Designing a minibinder for an Enterococcus PTS subunit IIA

The target is the PTS sugar transporter subunit IIA from Enterococcus.

Target sequence: MNEILTEDNVFLELPFSKKSELFKYLIKSDATRSVNNWVQTLKDVLKRESELSTGFVKGIAIPHGISSGVTKAAVIIGKLKNPIDWETIDGQSVNLVFLILSPKESKDQTHLKILAKIAEQLADEDVIEKIIKADSADQIINLLKEEI

Starting binder: MTKEEIKEKLIELFEKISEFFRPYFYDYAEQFSKDNYSEEEKEELLKQVEEILEIVYKKNRESLERQIKRVEEAN

The two are predicted to dock like this:
Amino acid sequence: MNEILTEDNVFLELPFSKKSELFKYLIKSDATRSVNNWVQTLKDVLKRESELSTGFVKGIAIPHGISSGVTKAAVIIGKLKNPIDWETIDGQSVNLVFLILSPKESKDQTHLKILAKIAEQLADEDVIEKIIKADSADQIINLLKEEI
Amino acid sequence: MTKEEIKEKLIELFEKISEFFRPYFYDYAEQFSKDNYSEEEKEELLKQVEEILEIVYKKNRESLERQIKRVEEAN
């Protein structure tokens, strides 16, 4: 059974000041071991970011990549010490990133289910306010998922 | 800002949030259906995507309504 929303994929107090450094770190540090080619995965994430910014609101960004370097879906969360410049809906710099990685082939709909769950929670301003104030991995994960 | 100006900005932001996730879901739908789905399977996947986006829209709209109510009740 694959667990996509896991506390082991939450990284706090990250010191990076560039998107590429942040994405590389998160992809290589993936605890769910969903990535078997980090170079291709990073390339695909950066390409998608360049096509349409993934900057959201309130210091959040939701970058993603669909890549042959990914074997199963992953959600990797990074909270930065200092915000990074990022084109966002509300003009704020980004200090909290939800990186979503997906394989190219899938009929099991797991990726759509997880993306739907994340989008549903992040559409609620009250949930956003709790997430940006969260101090621990388990607080963030609990706000994003239904209990299994 | 006046209450009306605040509400106008909230509505503008709501519209942007409502459309923010659409390309994500369509990116997935396009990639997953590319070589492995019949036309019927692709149509069903896109229907599922639109159902998901409707749920997200409703959550975002409920959030907007709460935010507007708080602006109306401020002071």

All structures and binding effects described here are predicted by computation, not measured in a laboratory.

1. Q: What does V56→E + Q67→S do to the starting binder? A: It is predicted to bind far worse. In the binder's second helix, V56 rests against target A119 and E120. Glutamate keeps only A119 and brings a negative charge near an acidic residue, a likely mismatch. Serine also gives up most of Q67's contact with target E125. The start remains the working design.

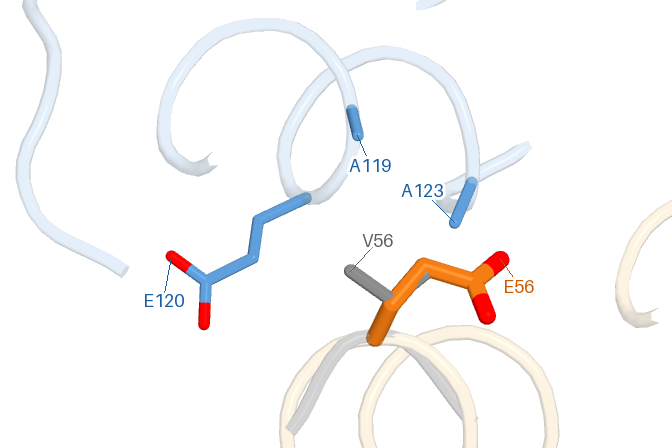
V56→E beside target A119, E120 and A123, with the old side chain gray, the new one orange and target residues blue. Only one of the repeated predictions is pictured each time, with dashes for its possible hydrogen bonds; the text counts only contacts that most of the models share.

2. Q: How does I55→R + Y57→F fare? A: It comes out ahead in the prediction and becomes the working design. Arginine preserves isoleucine's packing against target E120 and adds a salt bridge. Neither ring at binder position 57 contacts the target steadily, so the charge pairing is the likelier cause, though the mutations are not tested separately.

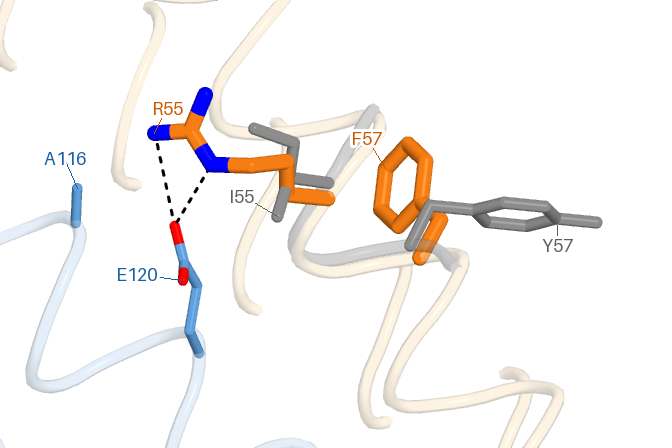
I55→R + Y57→F, shown with target A116 and E120.

3. Q: What about F21→Y + R55→Y + N60→Q? A: The modelled interface deteriorates. F21, in the binder's first helix, sits among target F56, I62 and A119, a nonpolar patch that may suit a hydroxyl poorly; tyrosine loses I62. Binder Y55 trades the salt bridge with target E120 for a hydrogen bond. Closer contact between binder Q60 and target A123 does not rescue the candidate.

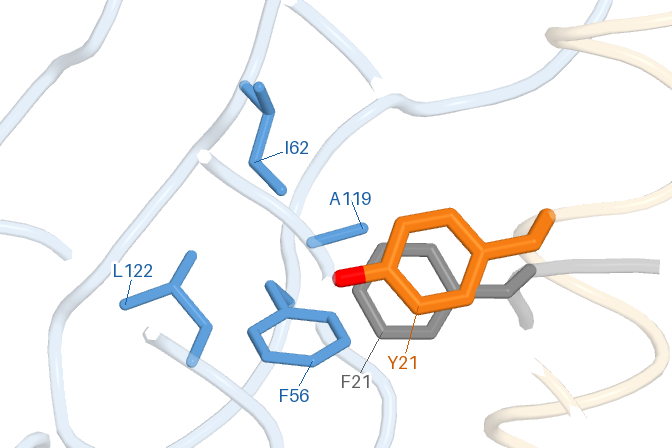
F21→Y among target F56, I62, A119 and L122.

4. Q: What follows from F25→L + Y28→E + I52→Q? A: The prediction is about unchanged, so the working design stays. Binder L25 holds target L115 and A116 but not A119. Binder E28 loses the tyrosine's hydrogen bonds to target S102 and H111, and Q52 loses target L112. Binder Y24 newly meets target A119 but sheds other contacts, leaving the tolerance largely unexplained.

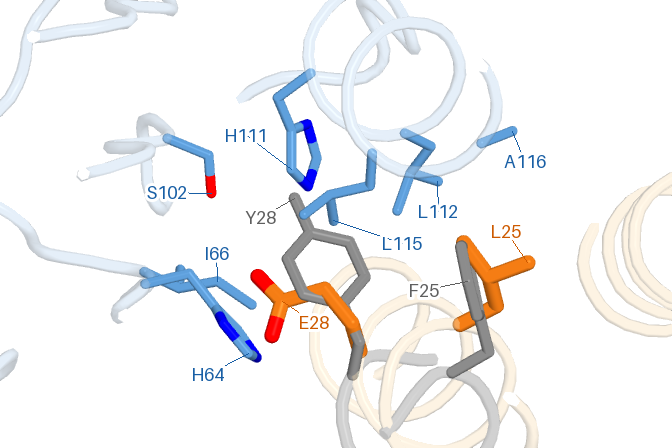
Y28→E + F25→L with target H64, I66, S102, H111, L112, L115 and A116.

5. Q: Does Y28→T + F32→L change the prediction? A: Hardly at all, and it is not adopted. Threonine shrinks the tyrosine's broad footprint to target H64 alone, while leucine keeps target I66 and H111. New contacts from binder N36, Y37 and E41 to target K107 may compensate. Y28 appears less essential than its contacts suggest.

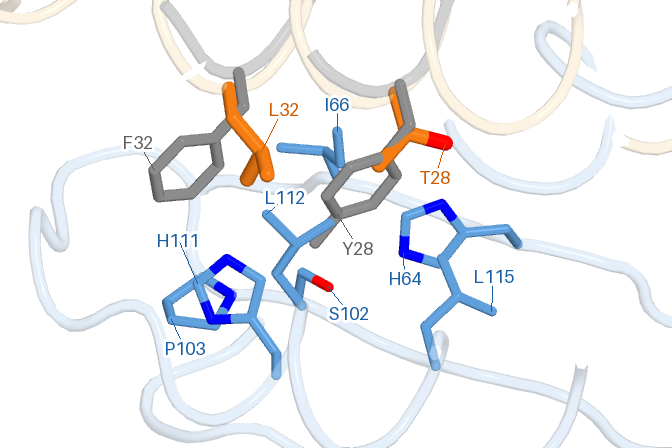
Y28→T + F32→L near target H64, I66, S102, H111, L112 and L115.

6. Q: How does Y24→S + F25→I + I52→V compare? A: It scores below the working design. Binder Y24 lies against target T54, I62, H64 and L115, hydrogen bonding to H64 and the I62 backbone; serine makes almost no contact. Binder I25 retains only target L115, and V52 only A116. Shrinking these side chains together probably leaves the nonpolar surface poorly covered.

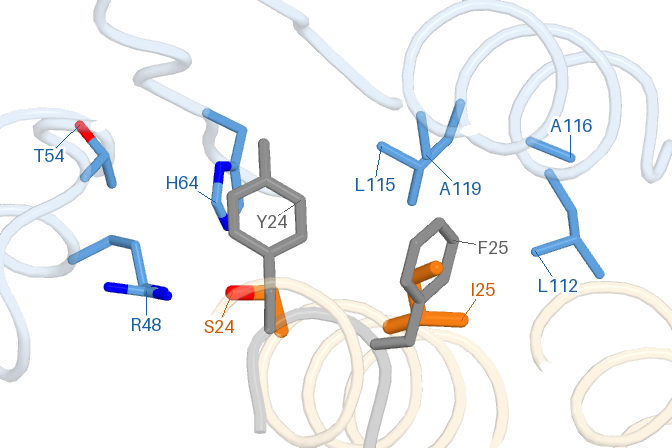
Y24→S + F25→I with target R48, T54, H64, L112, L115, A116 and A119.

7. Q: What is the effect of F20→Y + Y24→Q + F32→Y? A: The prediction stays about level, and nothing is carried forward. Binder Q24 gives up the ring's contacts but hydrogen bonds to target R48. Binder Y20 keeps its packing and adds a hydrogen bond to the target T54 backbone, while Y32 forms one with target H111. These polar gains may offset the lost packing.

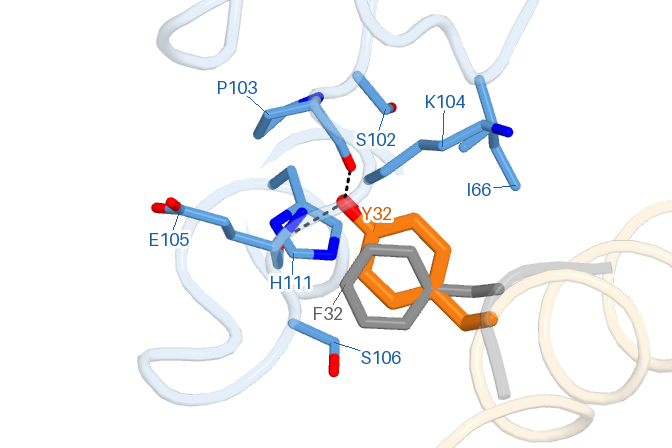
F32→Y near target I66, S102, K104, S106 and H111.

8. Q: And F32→L + N36→D + L45→D? A: This candidate is predicted to bind worse. In the binder's loop, N36 hydrogen bonds to target E105; aspartate, perhaps repelled by the like charge, has no stable contact. Binder D45 gains a hydrogen bond to target Q109 but puts a charge where leucine was. F32→L was tolerated in candidate 5, which casts more suspicion on the aspartates.

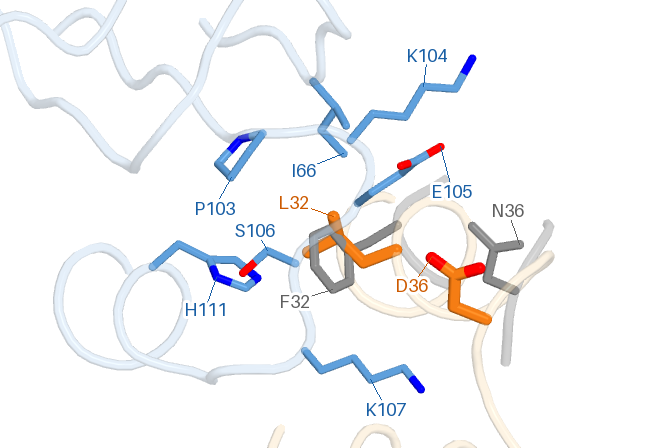
F32→L + N36→D with target I66, K104, E105, K107 and H111.

9. Q: What happens with Y28→M + I52→W + N60→Y? A: It falls far behind in the prediction, and the binder shifts on the target. Binder M28 meets only target Q109, W52 extends to target K113, and Y60 hydrogen bonds to the target A119 backbone. Meanwhile binder F21 leaves target F56 and I62. Since other replacements of Y28 were tolerated, the bulky new rings may be what displaces the binder.

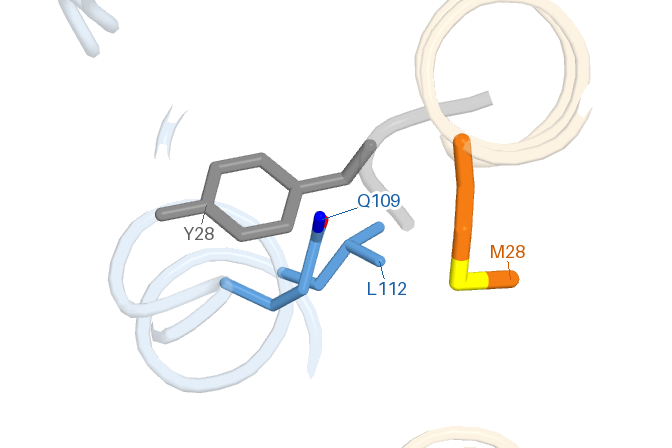
Y28→M with target Q109 and L112, the previous binder superposed on the candidate's pose.

10. Q: Where does F21→L + Y24→V + Q67→H land? A: It scores far below the working design. Leucine loses target F56 and I62 and only grazes A119. Valine keeps target H64 and L115 but cannot make the tyrosine's hydrogen bonds. Histidine still contacts target E125, so removing both first-helix rings is the more plausible cause.

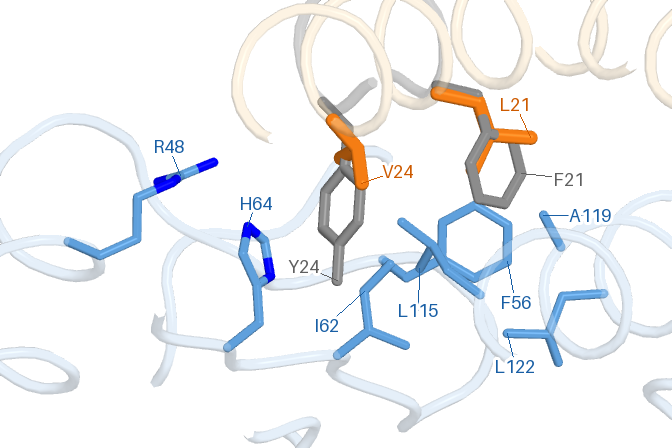
Y24→V + F21→L among target F56, I62, H64, L115 and A119.

11. Q: What does F32→K + N36→H + S63→I bring? A: The modelled interface deteriorates sharply. Binder K32 hydrogen bonds to target S102 and the backbones of P103 and S106, and H36 keeps the bond to target E105. However, binder Y28 loses its bond to S102, and I63 lacks serine's bond to the target E125 backbone. The new bonds may not repay the cost of shielding a lysine from water.

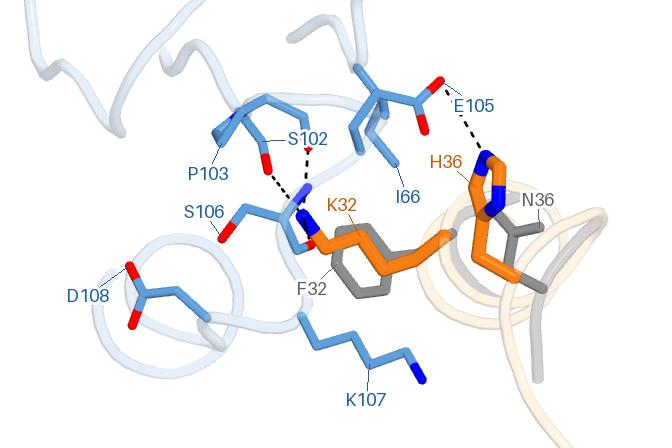
F32→K + N36→H with target I66, S102, P103, E105, S106 and K107.

12. Q: How does N36→Y + V56→R perform? A: It is predicted to bind far worse. The binder cannot be placed reliably, so there are no new contacts to interpret. Binder N36 had bonded to target E105, and V56 had nestled against target A119 and E120. With both glutamate and arginine appearing in poor candidates, position 56 may need a compact nonpolar side chain.

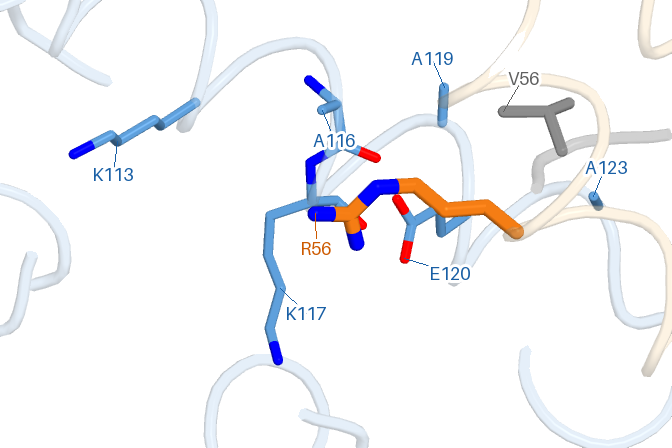
V56→R near target A116, K117, A119, E120 and A123, with the candidate superposed on the earlier pose.

13. Q: What comes of F32→E + Y37→F + F57→Y? A: It roughly ties in the prediction, and the working design stands. Glutamate abandons the ring's packing on target I66, K104 and H111, while binder position 37 remains marginal. Restoring binder Y57, still without steady contact, has no evident cost, consistent with R55 driving the earlier gain.

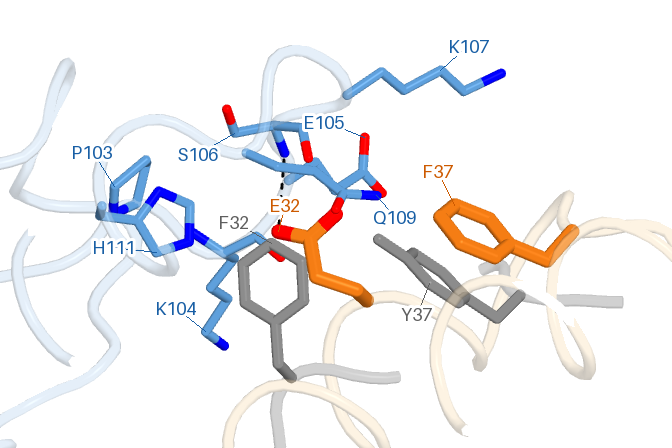
F32→E + Y37→F with target K104, S106, K107, Q109 and H111.

14. Q: What about F25→L + F32→I + Y37→Q? A: This set is expected to hurt. Binder L25 holds only target L115, I32 just brushes target K104, and Q37 finds no steady partner. The bond from binder N36 to target E105 also disappears. F25→L was tolerated in candidate 4, so the accumulated losses may matter more than any single one.

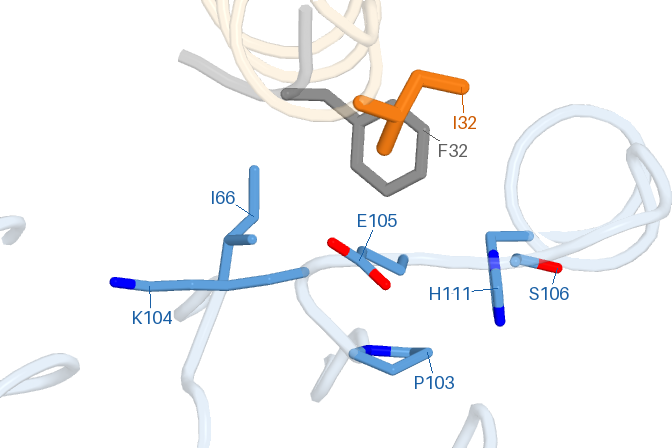
F32→I near target I66, P103, K104, S106 and H111.

15. Q: How does P23→K + D27→S + F32→I fare? A: The modelled interface improves, and this becomes the working design. Binder K23 contacts target L52 more fully, and replacing proline may steady the first helix. S27 gives up a salt bridge with target R48. I32 now packs against target I66 and H111, and binder N36 and Y37 engage target K107. F32→I also appeared in candidate 14, so context seems to matter, and no mutation earns sole credit.

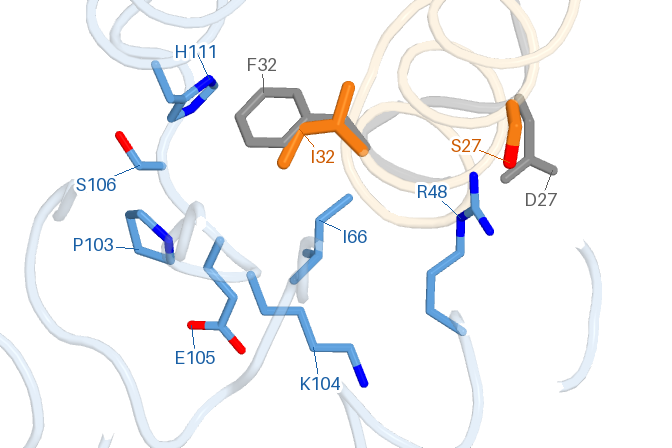
F32→I + D27→S with target R48, I66, K104 and H111.

16. Q: What does F21→W + S63→K do? A: It scores below the new working design. Tryptophan keeps target F56 and A119 and reaches I62 and L122, though it loses A123. Lysine forfeits serine's bond to the target E125 backbone, and binder R66 loses its salt bridges with target D124 and D126. Either larger side chain could be disturbing the fit.

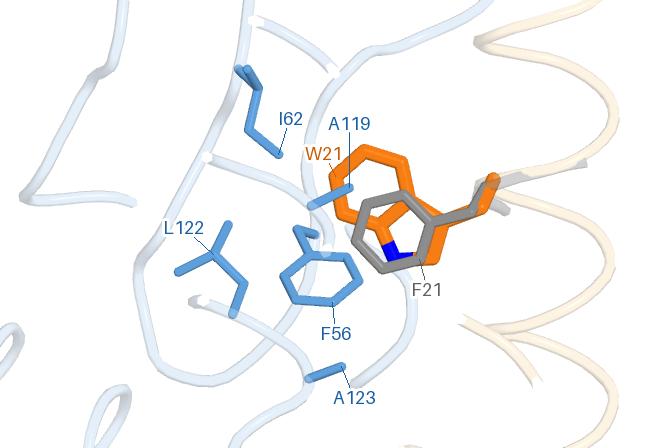
F21→W among target F56, I62, A119, L122 and A123.

17. Q: What is the result of F25→Q + Y37→H? A: It is expected to hurt greatly. Binder F25 covers target L112, L115, A116 and A119, a nonpolar helical face that polar glutamine scarcely reaches. Histidine loses Y37's contacts with target K107 and Q109, and binder N36 and E41 also release K107. Both regions probably contribute.

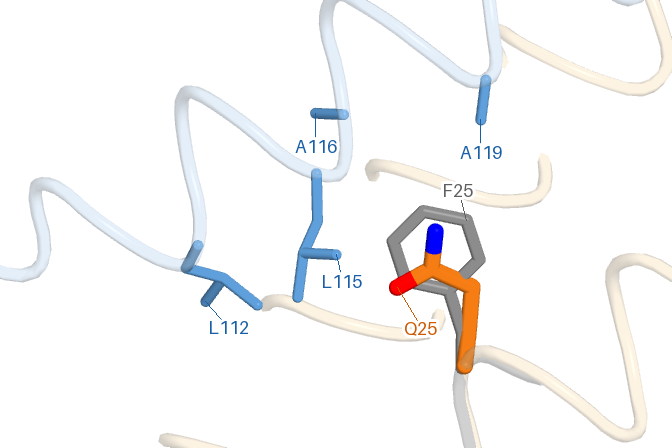
F25→Q facing target L112, L115, A116 and A119.

18. Q: How does Y24→H + Y28→N compare? A: The prediction is much the same, so it is not kept. Binder H24 contacts target L52, T54 and H64 and hydrogen bonds to R48 and the S53 backbone. Binder N28 bonds to target H64 and H111. This partly polar region seems to accept hydrogen bonds in exchange for some packing.

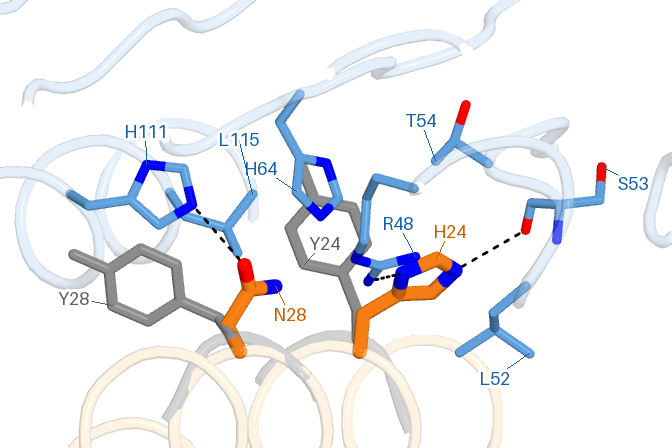
Y24→H + Y28→N with target R48, L52, S53, T54, H64 and H111.

19. Q: What follows from I32→M + R66→I? A: The prediction is essentially level, and the working design is retained. Methionine keeps target I66 but loses H111. Isoleucine exchanges the arginine's salt bridges with target D124 and D126 for packing on E125. Binder K59 now pairs with target D124, which may compensate.

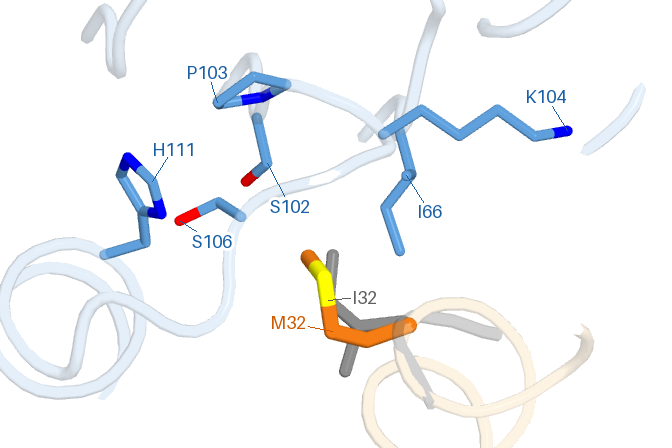
I32→M near target I66, S102, P103, K104, S106 and H111.

The best design overall is candidate 15, carrying P23→K + D27→S + F32→I + I55→R + Y57→F. It is predicted to bind far better than the start, with a confidently modelled interface.

Final binder: MTKEEIKEKLIELFEKISEFFRKYFYSYAEQISKDNYSEEEKEELLKQVEEILERVFKKNRESLERQIKRVEEAN

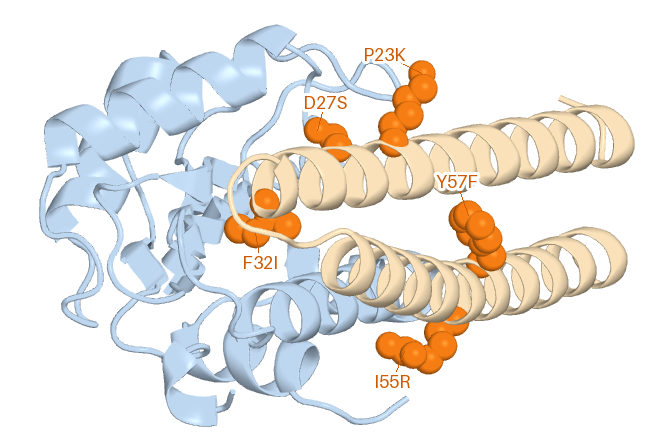
The final complex, with the target pale blue, the binder pale orange and side chains that differ from the start as orange spheres.

What does this target want from a binder? Because mutations were made in groups, each preference is an inference. The predictions favor a nonpolar core: binder I17, F20 and F21 around target F56, with F25, I52 and V56 along the target helix from L112 to A119. Phenylalanine looks best at 21, where every replacement came in a poorer candidate. Position 25 favors a large nonpolar side chain, and 56 a compact one.

Around that core, the predictions favor matched polar partners: binder R55 for target E120, S63 for the target E125 backbone, and N36, Y37 and E41 for target K107. Binder position 24 suits tyrosine or another side chain long enough to hydrogen bond to the target. Positions 28, 32 and 66 are more forgiving, and lysine in place of proline at 23 accompanies a gain.

The predictions argue against charge at binder position 56, a polar residue at 25, small residues at 24, bulk at 52, 60 or 63, and replacing N36. Extra contacts alone do not make a candidate score higher.